The target was a bacterial quorum-quenching N-acyl-homoserine lactonase.

Target sequence: MNSEIYIKGKPVSLTVLDYGLFKVHANGRVIGIVGFLIRTDRDETILVDTGFPAKYAYDIEASSAEDKLGSFGVVLSLTEENLPKAQLAKAGVAMDDVDLLVMTHTHIDHVGGIADFPGRPILMSAAERALEKPIYWSGLKPLDWPDREYMLVDGDVDLGPGLKVLAAPGHTIGQLALLVELPETGPVLLTGDAISRPAEIDERFDTADDPTAAIESADRLMRLAAEKGAMIIYGHSPEQWPQLKKSPEFYA

Starting minibinder sequence: SDFLLIAETFASYIKYFIRRIEKGKFSEEDEKAFEKAFKKARKFIKTMSPEDRELFIIKLIERLK

The two are predicted to dock like this:
Amino acid sequence: MNSEIYIKGKPVSLTVLDYGLFKVHANGRVIGIVGFLIRTDRDETILVDTGFPAKYAYDIEASSAEDKLGSFGVVLSLTEENLPKAQLAKAGVAMDDVDLLVMTHTHIDHVGGIADFPGRPILMSAAERALEKPIYWSGLKPLDWPDREYMLVDGDVDLGPGLKVLAAPGHTIGQLALLVELPETGPVLLTGDAISRPAEIDERFDTADDPTAAIESADRLMRLAAEKGAMIIYGHSPEQWPQLKKSPEFYA
Amino acid sequence: SDFLLIAETFASYIKYFIRRIEKGKFSEEDEKAFEKAFKKARKFIKTMSPEDRELFIIKLIERLK
Repeated sequence: MNSEIYIKGKPVSLTVLDYGLFKVHANGRVIGIVGFLIRTDRDETILVDTGFPAKYAYDIEASSAEDKLGSFGVVLSLTEENLPKAQLAKAGVAMDDVDLLVMTHTHIDHVGGIADFPGRPILMSAAERALEKPIYWSGLKPLDWPDREYMLVDGDVDLGPGLKVLAAPGHTIGQLALLVELPETGPVLLTGDAISRPAEIDERFDTADDPTAAIESADRLMRLAAEKGAMIIYGHSPEQWPQLKKSPEFYA
Repeated sequence: SDFLLIAETFASYIKYFIRRIEKGKFSEEDEKAFEKAFKKARKFIKTMSPEDRELFIIKLIERLK
């Protein structure tokens, strides 16, 4: 499919959205849960990922028990201010302003608000969408696919001028990354969970659904980033998180 | 700030290329990619204040350990 059909404008801003803090029990790392807002010079608005389910903003303990999340980690901080509505509002964007929702994969900390954008198309991997239901984690599947128009990608796709969706399977079967070319910052590679933090590359992705595919995807992403001279924003890097500009700040 | 993110990114490039060398797979294409990344890093360093340059170097060393 032709990328000009999807997005007509060039990216002019990239906003990191603060969807809250999560602590991983196995290693004690406190990670930021991230989404991205991309705006173009044709007044197009793209949202990448949606955080945890909104219920976590109202009762973390009950929600965690319901989803059996406690064996993996704990949501440390998540209020209404960390939900997509509030994060977008900080950037002056209403939920109804979102033209396209990009789902990088369906783990619980990314898929949580997928149903909250009625009437908006969802771009995601064909392989991920072909699963019977979104997989939160460890086989947990409480969610049904929302009834939406799905723009399914198979491999890399030029979504628009200076905006590329990259197939990076391994973390999940359909993990996506994005390359965003900004006028002042230059190219930015959003690795998502294909490379959650730089040390994962050395750890050989032992926790990925398919470690061999994850290694291959990470190597391909790193080569592309180097070739483009792209700044890298990792999925869940504790060291990077405090340094990131977060909504209402942005990269231009 | 942006220069600390750039330092972390550059460290990641270096580790990636070292791994390619160790595997015996450092190609002509890898050399071109490294040269581009290195030239960009040099340009950023030249634009930094002495204070920012020091922080950049500290971050780079930390990530390369």

All structures and outcomes were computed predictions, and none was tested experimentally.

## Design 1

The E8Q/S12T/D30T/K59N variant showed reduced predicted binding and could not be placed reliably on the target. In the starting binder, S12 hydrogen-bonded to target Y234 and D30 formed a salt bridge with target R223, while E8 and K59 made little contact. Neutralizing D30 or crowding position 12 with a branched side chain may have been responsible.

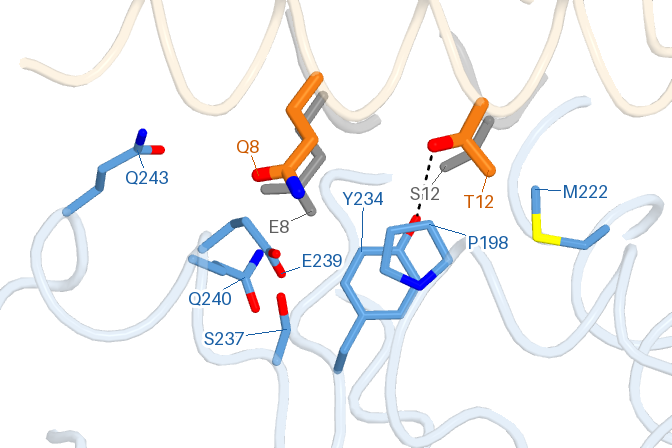
Binder S12T and E8Q near target P198, Y234 and Q240, with old side chains gray, new ones orange and target residues blue. Dashes in these pictures mark polar contacts in a single prediction; some don't hold up in repeat predictions, and the text doesn't count them.

## Design 2

Against the incumbent, still the starting binder, K36E/A37L likely lost on binding, and its pose was uncertain. In binder helix 2, K36 had rested against target E227 and A37 had grazed target A226. Glutamate would put like charges side by side, and leucine may have been too bulky.

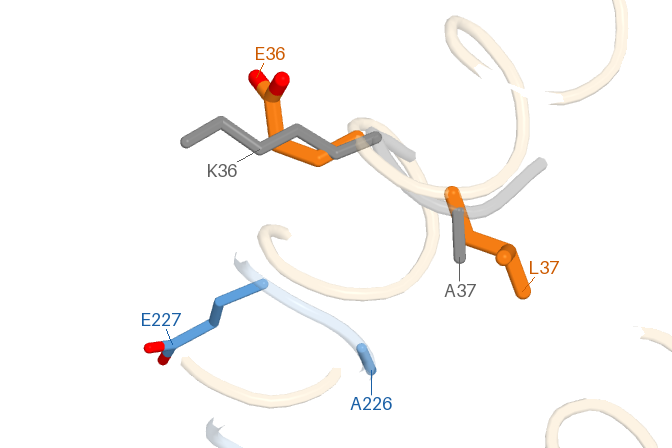
Binder K36E and A37L beside target A226 and E227.

## Design 3

The binder bearing L5M/E8K/Y13L/R63M was predicted to underperform the incumbent and had no dependable pose. L5 had packed among target M231, Q240, Q243, L244 and Y251, and Y13 had hydrogen-bonded to the backbone of target A225 and A230. R63 had lain against target E239. With these three contacts altered and a charge reversed at position 8, no single cause could be identified.

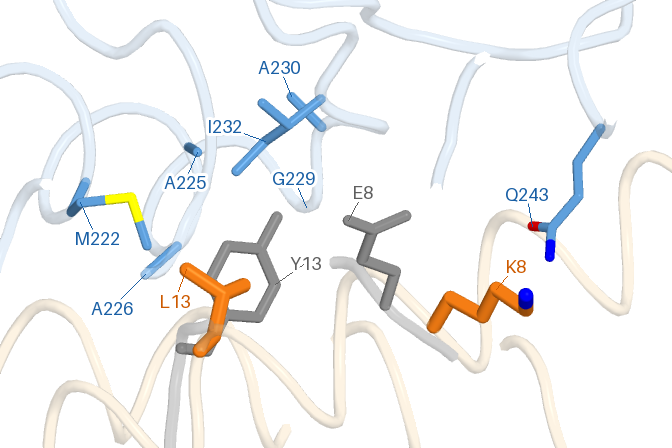
Binder Y13L and E8K with target A225, A226, A230 and Q243.

## Design 4

The L5V/R19M/E29Y/D30W variant showed weaker modelled binding, without a settled pose. It eliminated three salt bridges, from binder R19 to target D219 and from binder E29 and D30 to target R223. The shorter valine may also have underfilled the site occupied by L5.

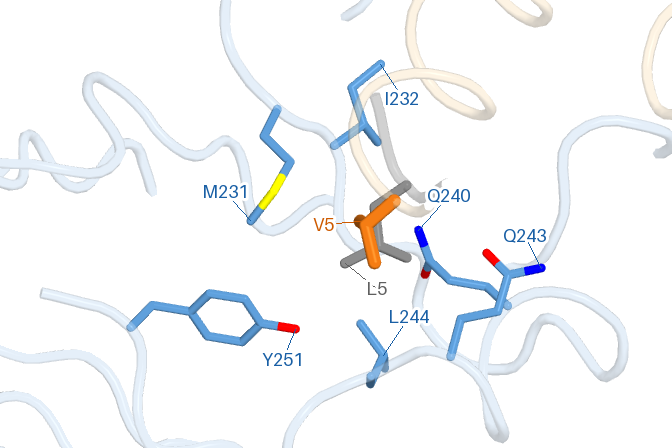
Binder L5V among target M231, Q240, L244 and Y251.

## Design 5

Against the incumbent, Y13L/R19K likely won on binding by a wide margin, and it became the new incumbent. L13 gave up the tyrosine's backbone hydrogen bonds and packed against target A226. K19 lay against target D202, losing the contacts with I201 and D219 but also the proximity to positively charged R204.

Binder I6 gained contact with target M231, and binder Y16 left R223, packed against I201 and hydrogen-bonded to D219. A smaller residue at position 13 may have let helix 1 settle better, although Y13L was not isolated and had also appeared in design 3.

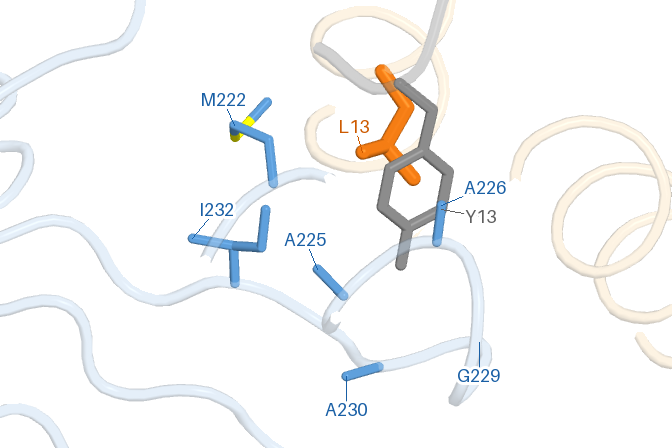
Binder Y13L near target M222, A225, A226 and A230.

## Design 6

The binder bearing E8V/T9I/F17L/K59N was predicted to fall far short of the incumbent and could not be positioned with confidence. In the incumbent, E8 hydrogen-bonded to target Q240 and T9 to the backbone of target I232, bonds that valine and isoleucine side chains cannot make. F17L also shrank a residue that had covered target A226.

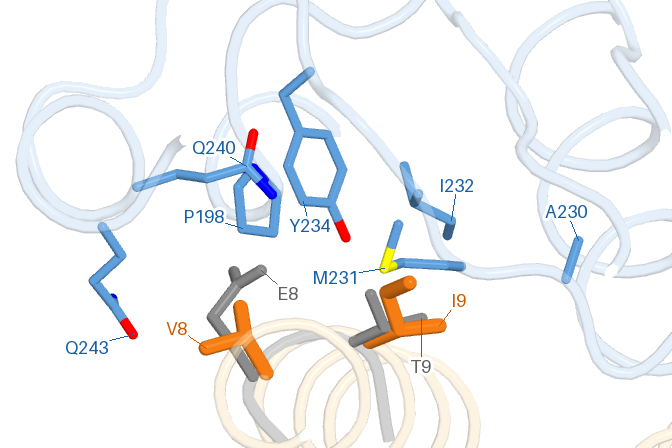
Binder T9I and E8V, overlaid on the incumbent's pose, near target M231, I232 and Q240.

## Design 7

The L13G/D30I variant showed greatly reduced predicted binding and no reliable pose. Glycine removed the side chain packed against target A226 and could have destabilized helix 1. Isoleucine removed the charge that paired with target R223. Either loss could explain the result.

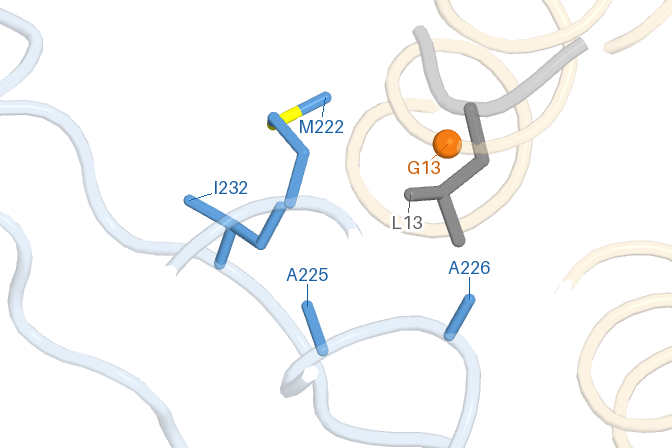
Binder L13G, overlaid on the incumbent's pose, facing target M222, A225 and A226.

## Design 8

Against the incumbent, L4E/Y16M/F17L/E29N likely lost heavily on binding, and its placement was unresolved. Y16 had packed against target I201, D219 and M222 and hydrogen-bonded to D219, while F17 had touched A226 and E29 had touched R223. Losing two adjacent aromatic rings and the tyrosine hydroxyl plausibly mattered more than changing the peripheral L4.

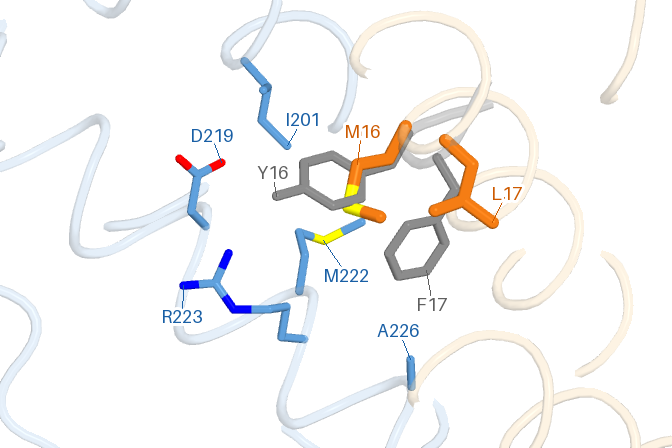
Binder Y16M and F17L, overlaid on the incumbent's pose, with target I201, D219, M222 and A226.

## Design 9

The binder bearing E8K/L13F was predicted to perform much worse than the incumbent. K8 hydrogen-bonded to target Q243 instead of Q240, and F13 reached M222, A225, G229 and I232 as well as A226. However, the pose shifted, and binder D2 lost target K245 and Y251 while L5 lost Q240. The larger ring may have gained local packing by displacing the start of helix 1, though E8K could also have contributed.

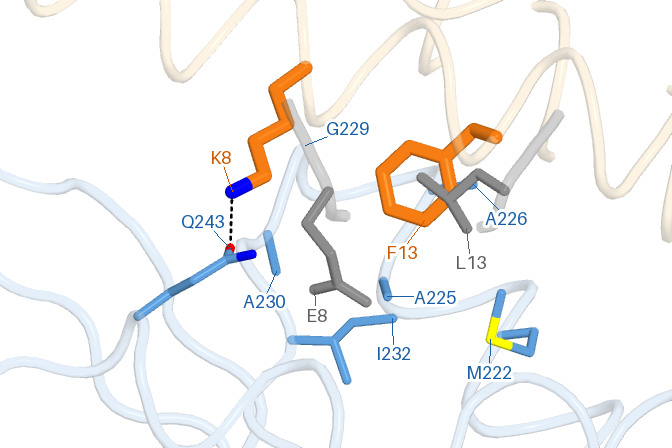
Binder L13F and E8K with target M222, A226, I232 and Q243.

## Design 10

The T9S/K23Q variant showed improved predicted binding and replaced the incumbent. S9 kept the threonine's packing against target M231 and I232 and its hydrogen bond to the I232 backbone. Neither K23 nor Q23 made steady contact. Binder L13 gained target A225, but L5 lost Q240, R63 lost a hydrogen bond to the E239 backbone, and K25 approached the like-charged R204. These mixed changes did not clearly explain the gain.

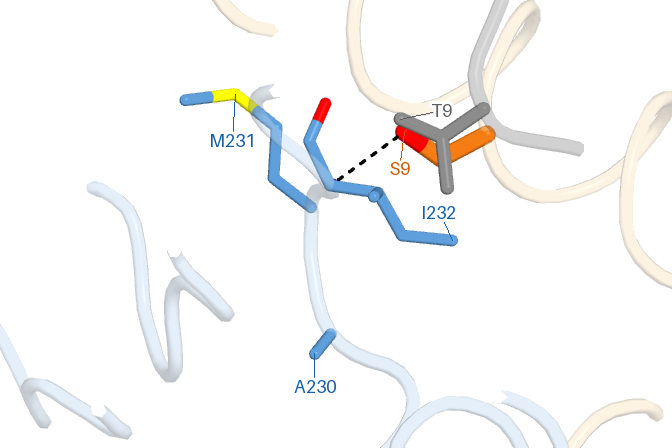
Binder T9S beside target A230, M231 and I232.

## Design 11

Against the incumbent, S12Q/K19R/A33L/K65R likely won on binding, and all four substitutions were carried forward. Q12 traded the hydrogen bond to target Y234 for packing against P198. The restored R19 packed against target I201 and formed a salt bridge with D202, which the lysine had only brushed. L33 extended the alanine's contact with target R223 to E227, while position 65 stayed off the interface.

Binder L5 regained target Q240, Y16 exchanged I201 for R223, and K25 moved away from R204. The added packing and charge pairing may together have outweighed the lost contacts.

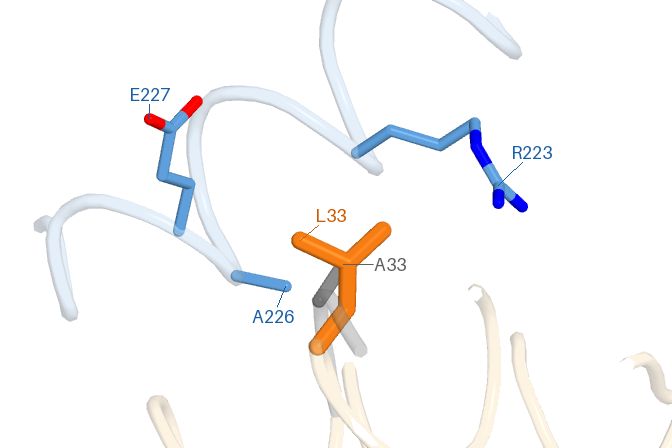
Binder A33L near target R223, A226 and E227.

## Design 12

The binder bearing S1D/S9E/Q12N/K40F was predicted to underperform the incumbent severely and lacked a credible pose. S9E put a longer, charged side chain where a small hydroxyl had met the target I232 backbone, probably a poor fit. The shorter N12 may not have reached target P198, and K40F replaced a lysine lying along target K228 and G229.

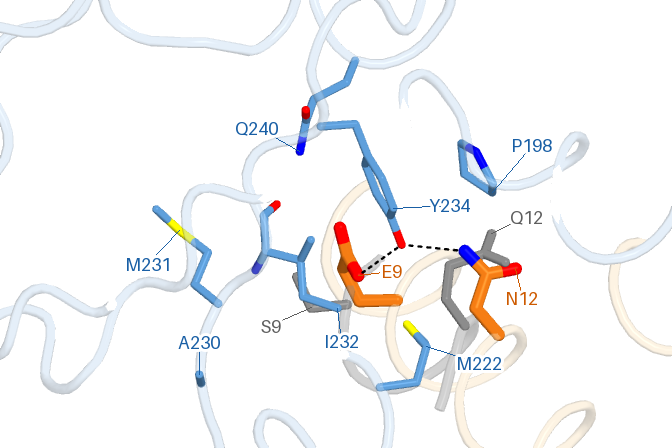
Binder S9E and Q12N with target P198, M231 and I232.

## Design 13

The L4Y/E29Y variant showed a large drop in modelled binding. Y4 made a new contact with target Q243, and Y29 packed against target R223 in place of the glutamate's salt bridge. Meanwhile, binder L5 lost target L244 and S9 lost its packing against I232. The new aromatic contacts apparently did not make up for the missing charge pair and looser helix 1 packing.

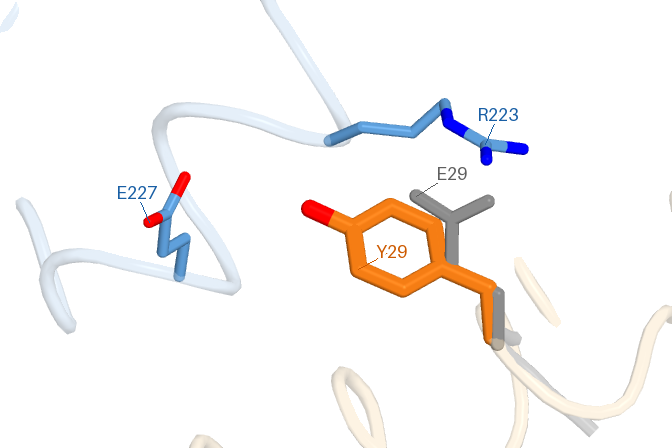
Binder E29Y beside target R223 and E227.

## Design 14

Against the incumbent, D2I/R20K likely lost on binding. I2 packed against target T185, M231 and Y251 but gave up the aspartate's hydrogen bond to T185 and salt bridge with K245. K20 gained a salt bridge with target D219 while remaining near the like-charged R223. The polar contacts at position 2 may have been worth more than these gains.

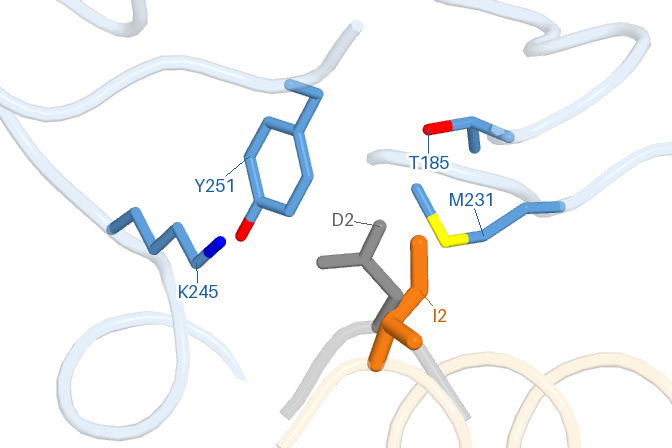
Binder D2I among target T185, M231, K245 and Y251.

## Design 15

The binder bearing I6Q/D52E was predicted to perform about like the incumbent, which was retained. Q6 packed against target M231 as isoleucine had, and position 52 in helix 3 made no steady contact either way. Binder K40 gained a hydrogen bond to the target K228 backbone, while L13 lost M222. Position 6 thus appeared to tolerate a polar side chain.

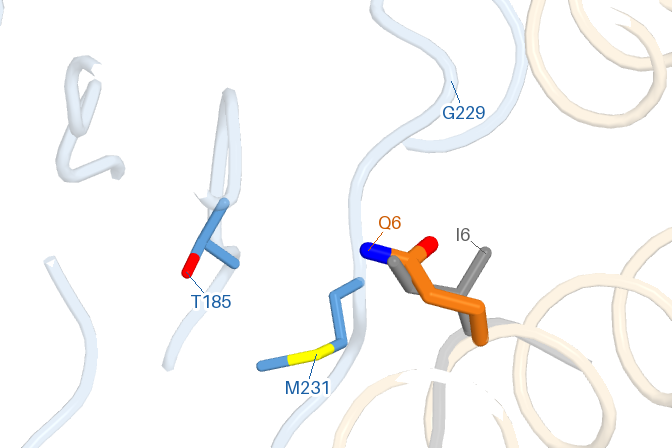
Binder I6Q near target T185, G229 and M231.

## Design 16

The S9D/Y16L/L33H/R63G variant showed much weaker predicted binding and no trustworthy pose. S9D again brought a charge to the target M231 and I232 site. Y16L removed hydrogen bonds to target D219 and R223, and L33H altered the packing against R223 and E227. R63 had made only marginal contact, so the other three were likelier causes.

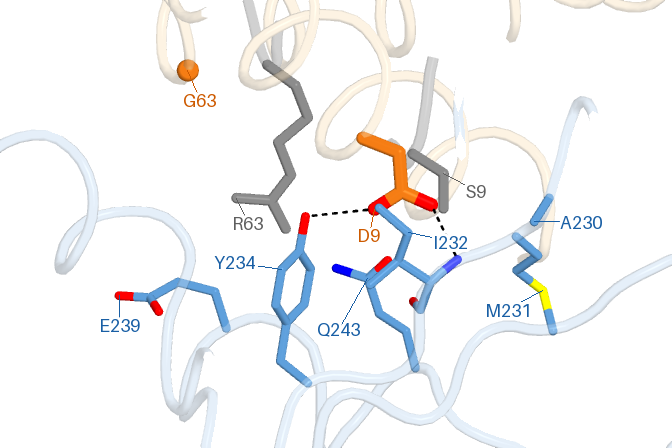
Binder S9D and R63G, with target M231, I232, E239 and Q243.

## The selected binder and the target's preferences

Design 11 was the best overall, with a confidently modelled interface and far better predicted binding than the starting binder. Its net substitutions were T9S, S12Q, Y13L, K23Q, A33L and K65R.

Final sequence: SDFLLIAESFAQLIKYFIRRIEQGKFSEEDEKLFEKAFKKARKFIKTMSPEDRELFIIKLIERLR

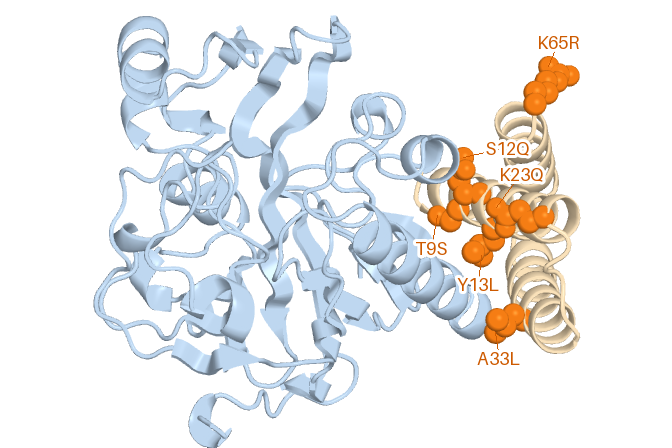
The final complex, with the target pale blue, the binder pale orange and side chains that differ from the start as orange spheres.

Because substitutions were always combined, preferences at individual positions remained inferences. Binder helix 1 carried most of the interface. The predictions favored leucine at binder position 5 against target M231, L244 and Y251, a small hydroxyl at 9 for the I232 backbone, and a medium aliphatic side chain at 13 against M222, A225 and A226. The better designs kept Y16, which both packed and hydrogen-bonded at target D219, and F17 over A226. Q12 and L33 added packing in the final design.

Around this core, the predictions favored complementary polar contacts: binder D2 with target K245 and T185, E8 with Q240, R19 with D202, and E29 and D30 with R223. They disfavored designs with an acidic or larger hydrophobic residue at position 9, glycine or an aromatic ring at 13, or no tyrosine at 16. They also disfavored trading the acids at 2, 29 or 30 for uncharged side chains, even where doing so added packing.